# Nanobody mutations against a CobW C-terminal domain-containing protein

The target is a CobW C-terminal domain-containing protein from Candidatus Uhrbacteria.

Target sequence: MFTNQDLTFFGRRLRILLFGLTVTKYHENFLENQVTFTVIGQVFLEDKLLNKICRLCEAASVSLTPFGNSAIVIVRGVNFPFWQ

Starting nanobody, numbered sequentially along the chain: QVQLVESGGGVVQPGRSLRLSCAASGSLSSFNTIGWYRQAPGKQRELVASITVGSGSTNYADSVKGRFTISRDNSKNTMYLQMNSLKPEDTAVYYCYAKRYLPRDPYSRVSIEYWGQGTQVTVSS

Every structure and binding outcome here is predicted from a modeled interface, not measured.

## Step 1: P103M

What does methionine do in place of Pro103, in the binder's CDR3 loop?

Prediction: Binding is expected to stay about the same. The backbone hydrogen bond to target Arg55 gives way to a glancing contact, apparently at little cost. The starting design remains the incumbent, the best so far.

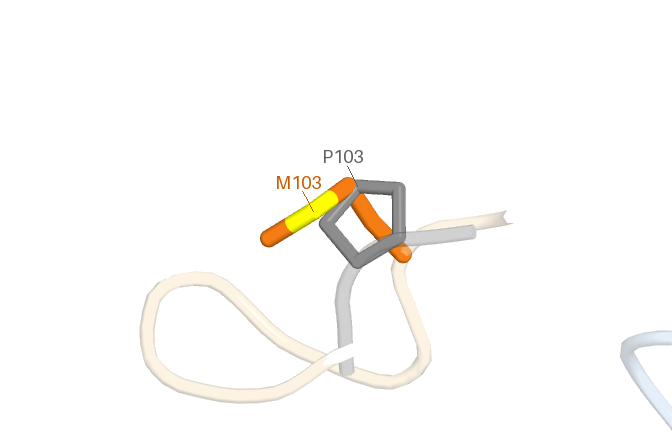
Close-up of P103M, with no target residue near enough to draw; close-ups show old side chains in gray, new ones in orange and target residues in blue. These views use one predicted model apiece and draw its polar contacts as dashes; the text follows the consensus of the predictions, so the two can differ.

## Step 2: L102Y and Y114W

How do two larger CDR3 side chains fare?

Prediction: The variant is expected to be a stronger binder. Tyr102 keeps leucine's contact with target Asn51 and adds a hydrogen bond to Asp47. Trp114 gives up tyrosine's bond to Asp47 but lies against Asp47, Leu50 and Leu64, while binder Ile112 gains contact with Asn51. Either mutation could be responsible, and both enter the incumbent.

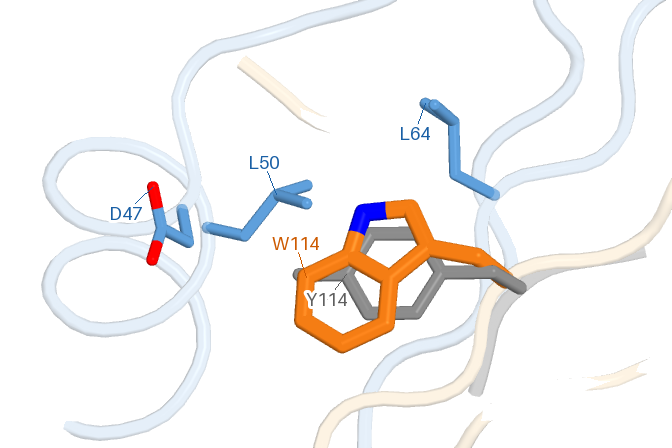
Y114W beside target Asp47, Leu50 and Leu64.

## Step 3: Y102G and W114Y

What if position 102 becomes glycine and 114 returns to tyrosine?

Prediction: A weaker binder is expected. The variant has no reliable modeled pose, so its contacts are unknown. Glycine cannot supply Tyr102's hydrogen bond to target Asp47 and may loosen the loop, but the two mutations cannot be separated. The incumbent stays.

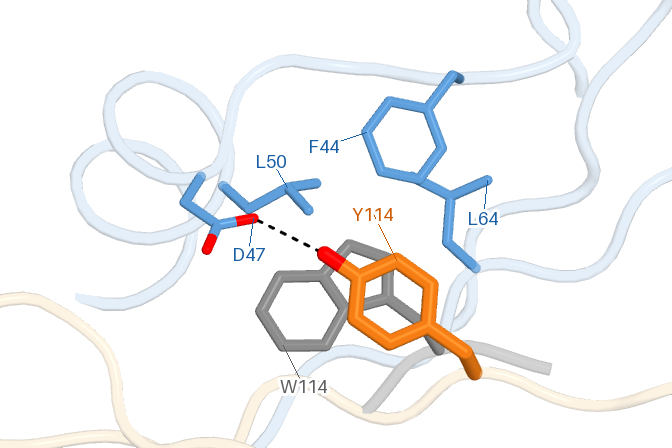
W114Y with target Phe44, Asp47, Leu50 and Leu64.

## Step 4: I112D

Can aspartate stand in for Ile112 of CDR3?

Prediction: This is expected to be a far weaker binder, and it is dropped. Ile112 rests against target Leu50, Asn51 and Val62, a largely nonpolar patch between helix and strand. The variant cannot be placed with confidence, but burying a negative charge there is probably costly.

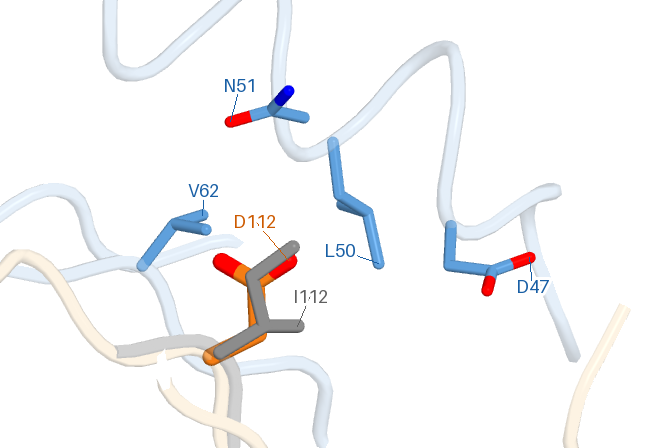
I112D laid onto the incumbent's pose, near target Asp47, Leu50, Asn51 and Val62.

## Step 5: P103Q and I112M

What about glutamine at 103 with methionine at 112?

Prediction: The pair is expected to make a weaker binder. Gln103 loses the backbone bond to target Arg55, while Met112 touches the same residues as isoleucine. Binder Arg104 and Val110 even gain contacts with target Glu58 and Ala60, respectively. The contacts do not clearly explain the decline, and neither mutation is kept.

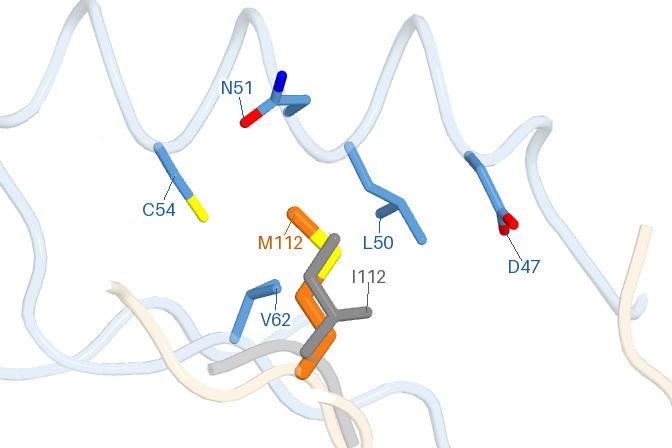
I112M among target Asp47, Leu50, Asn51, Cys54 and Val62.

## Step 6: P103L and V110I

How do leucine and isoleucine suit these CDR3 positions?

Prediction: The variant is expected to bind about as well as the incumbent, which stays. Leu103 preserves the backbone bond to target Arg55. Ile110 keeps valine's contact with Cys54 and also reaches Arg55. The two effects may be small or may cancel.

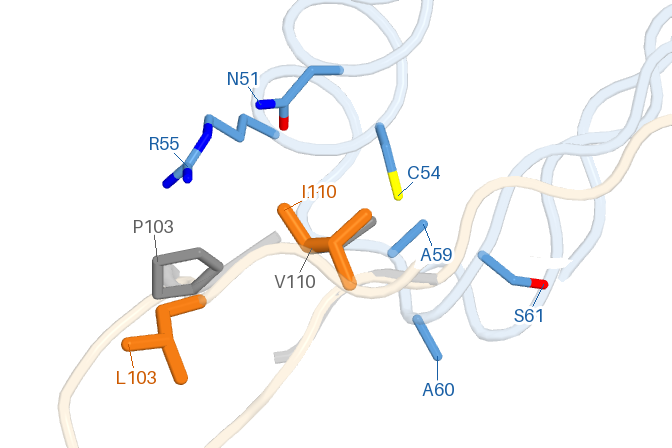
V110I and P103L near target Asn51, Cys54, Arg55 and Ala60.

## Step 7: W114R

What happens when arginine replaces Trp114?

Prediction: A far stronger binder is expected. Tryptophan's packing against target Asp47, Leu50 and Leu64 is exchanged for a salt bridge with Asp47 and a hydrogen bond to the Leu45 backbone. Binder Ser111 also gains contact with target Ser61. Arginine's long, positive side chain seems well matched to this acidic spot, where loop meets helix. The variant becomes the incumbent.

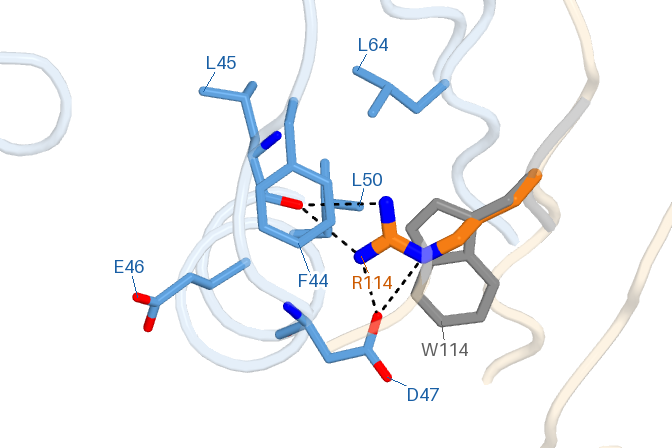
W114R with target Leu45, Asp47, Leu50 and Leu64.

## Step 8: R114E

What does reversing the charge at 114 do?

Prediction: The variant is expected to be a far weaker binder. Glu114 loses both of arginine's interactions and puts a negative charge near target Asp47, which probably repels it. Binder Pro103 also loses its bond to Arg55, and Ile112 its contact with Asn51. Arg114 stays.

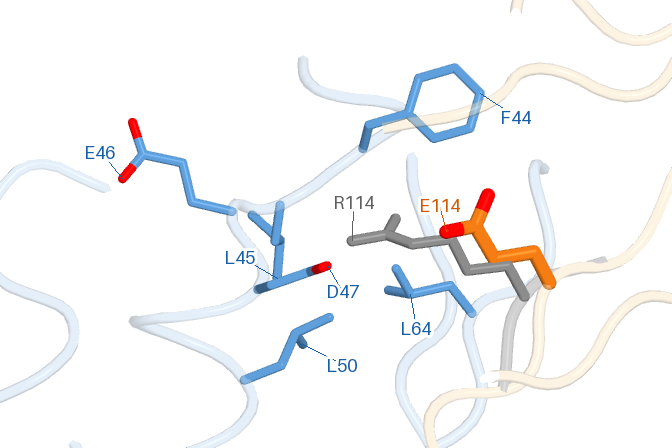
R114E beside target Leu45, Glu46 and Asp47.

## Step 9: R114F

How does an uncharged ring fare at 114?

Prediction: Phenylalanine is expected to give a far weaker binder. It rests on target Leu64 but cannot bond to Asp47 or Leu45, and the same Pro103 and Ile112 contacts disappear. Avoiding repulsion therefore seems insufficient, and the incumbent keeps arginine.

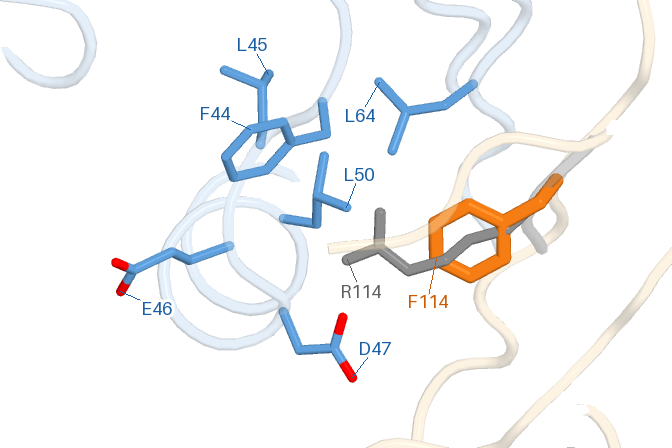
R114F with target Leu45, Asp47, Leu50 and Leu64.

## Step 10: R100K and V110I

What follows from two conservative CDR3 mutations?

Prediction: Together they are expected to make a stronger binder. Lys100 only grazes target Asp47, as Arg100 does in the incumbent. Ile110 extends valine's contact with Cys54 to Arg55, plausibly covering more of the helix. This step alone cannot divide the credit, and both mutations are carried forward.

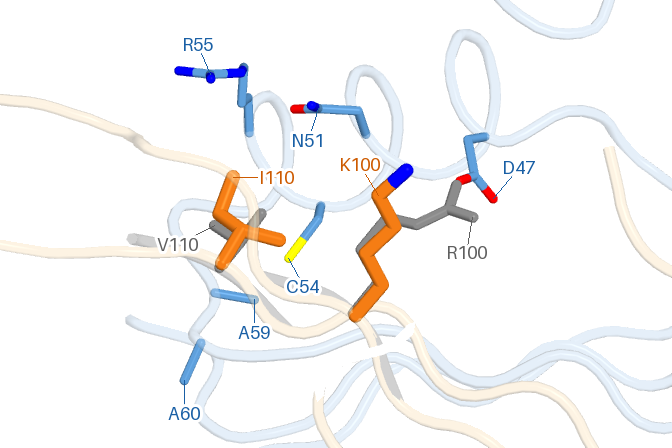
V110I and R100K near target Asp47, Cys54 and Arg55.

## Step 11: Y102H and P103D

Do histidine and aspartate suit these neighboring positions?

Prediction: The result is expected to be a weaker binder. His102 touches target Asn51 instead of bonding to Asp47, and Asp103 has no lasting target contact. Binder Arg104 and Ser111 lose contacts with Ala59 and Ser61, respectively. A new salt bridge from Lys100 to Asp47 apparently fails to compensate, so the incumbent stands.

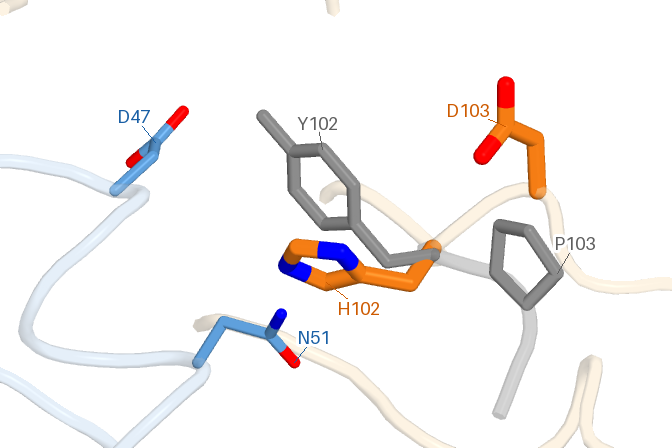
Y102H and P103D beside target Asp47 and Asn51.

## Step 12: R104E and S111G

What if CDR3 takes glutamate at 104 and glycine at 111?

Prediction: A weaker binder is expected, and neither mutation is kept. Glu104 loses arginine's hydrogen bond to the target's Ala59 backbone. Gly111 retains the backbone bonds to Ala60 and Val62 but no longer touches Ser61. Binder Tyr102 trades its Asp47 bond for contact with Lys48 and Asn51, Lys100 pairs with Asp47, and Pro103 and Ile110 let go of Arg55. Either mutation might be unsettling the loop.

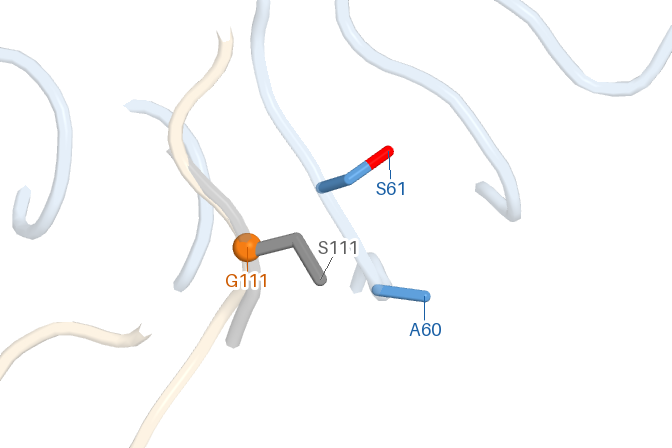
S111G next to target Ala60 and Ser61.

## Step 13: I110V

What does returning only position 110 to valine do?

Prediction: The reversion is expected to be a weaker binder. Valine still touches target Cys54 but, being one carbon smaller, misses Arg55. This isolates a benefit from isoleucine in this incumbent, probably through extra packing, although step 6 shows no net gain when it accompanies P103L. Ile110 stays.

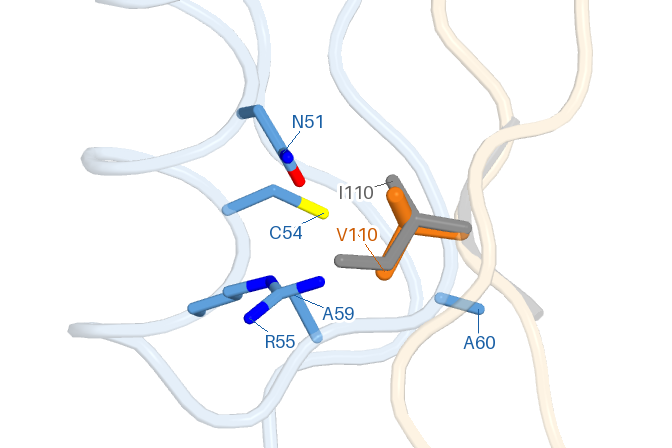
I110V near target Cys54, Arg55 and Ala60.

## Step 14: R114Y

How does the original tyrosine fare at 114 now?

Prediction: It is expected to make a far weaker binder. Tyr114 hydrogen-bonds to target Asp47 and lies against Leu50 and Leu64, but arginine's salt bridge and Leu45 bond are gone. Binder Ile110 loses Arg55, while Lys100, Tyr102 and Ile112 gain contacts. A neutral hydrogen bond seems a poor substitute for arginine's charged interaction, and the incumbent holds.

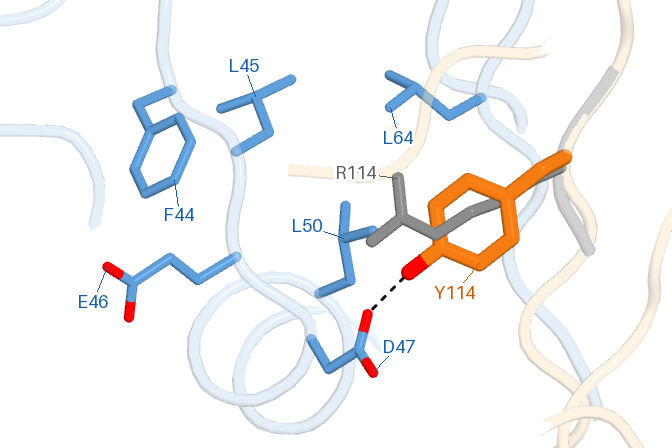
R114Y with target Leu45, Asp47, Leu50 and Leu64.

## Step 15: Y102P and S111T

What about proline at 102 with threonine at 111?

Prediction: This variant is expected to be a far weaker binder and is set aside. Pro102 touches target Asn51 but cannot make tyrosine's bond to Asp47. Thr111 keeps its backbone bonds yet loses Ser61. Although Lys100 pairs with Asp47, binder Pro103 and Arg104 lose their hydrogen bonds. Consecutive prolines may distort the loop, but threonine could also contribute.

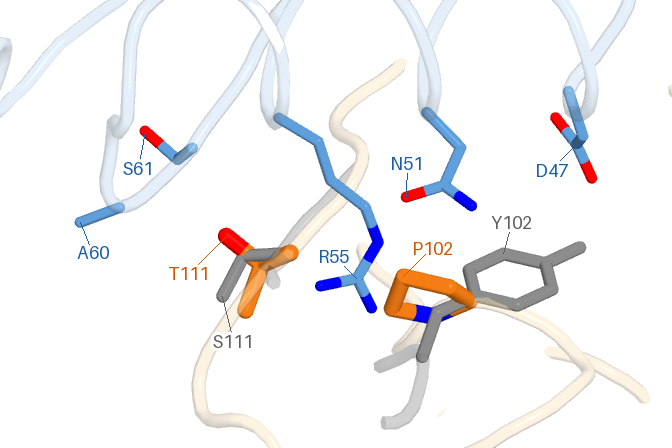
S111T and Y102P near target Asp47, Asn51, Ala60 and Ser61.

## Step 16: Y102H and I110V

What happens when histidine at 102 accompanies valine at 110?

Prediction: The combination is expected to be a far weaker binder. His102 exchanges target Asp47 for Asn51, and Val110 exchanges Arg55 for Ala60. Binder Lys100 and Ile112 gain contacts with Asp47 and Val62, respectively, while Ser111 loses Ser61. The drop exceeds that of I110V alone, suggesting that histidine adds its own cost. The incumbent is unchanged.

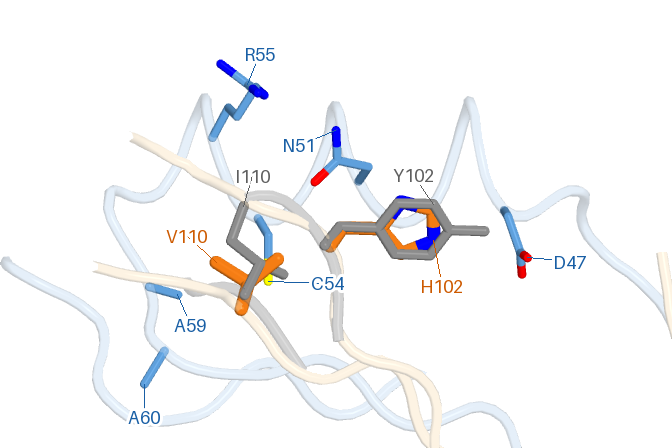
I110V and Y102H with target Asp47, Asn51, Cys54 and Arg55.

## The final design

The best design comes from step 10 and carries R100K, L102Y, V110I and Y114R. It has a confidently modeled interface and is expected to be a far stronger binder than the starting nanobody.

Final sequence: QVQLVESGGGVVQPGRSLRLSCAASGSLSSFNTIGWYRQAPGKQRELVASITVGSGSTNYADSVKGRFTISRDNSKNTMYLQMNSLKPEDTAVYYCYAKKYYPRDPYSRISIERWGQGTQVTVSS

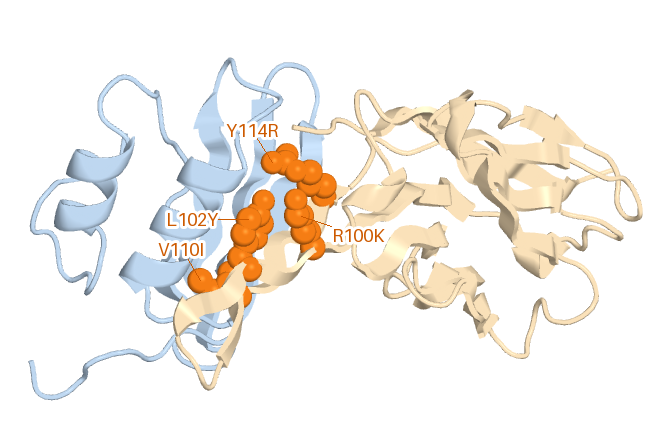
The final complex, with the target pale blue, the binder pale orange and side chains that differ from the start as orange spheres.

## What this target wants from a binder

The predictions favor arginine at binder position 114, reaching target Asp47 and the Leu45 backbone, over acidic or aromatic residues. They also favor tyrosine at 102, bonding to Asp47. Lysine at 100 is carried along without a clear role, and its salt bridge to Asp47 appears only in variants predicted to be weaker.

Against the target's helix, the predictions favor isoleucine at 110, covering Cys54 and Arg55, and at 112, beside Leu50 and Asn51. Position 103 appears to tolerate methionine as well as proline.

Binder Ser111, Glu113 and framework Trp115 pair backbone to backbone with target Ala60, Val62 and Leu64, and Glu113 forms a salt bridge with Arg76. Arg104 bonds to the Ala59 backbone, while framework Gln1 and Gln3 touch Phe44 and Gln117 touches Pro66. These contacts look worth preserving, though none is tested alone.

Above all, the predictions argue against negative charge at 112 or 114. Histidine, glycine and proline at 102 also look unfavorable, although each is tried only alongside another mutation.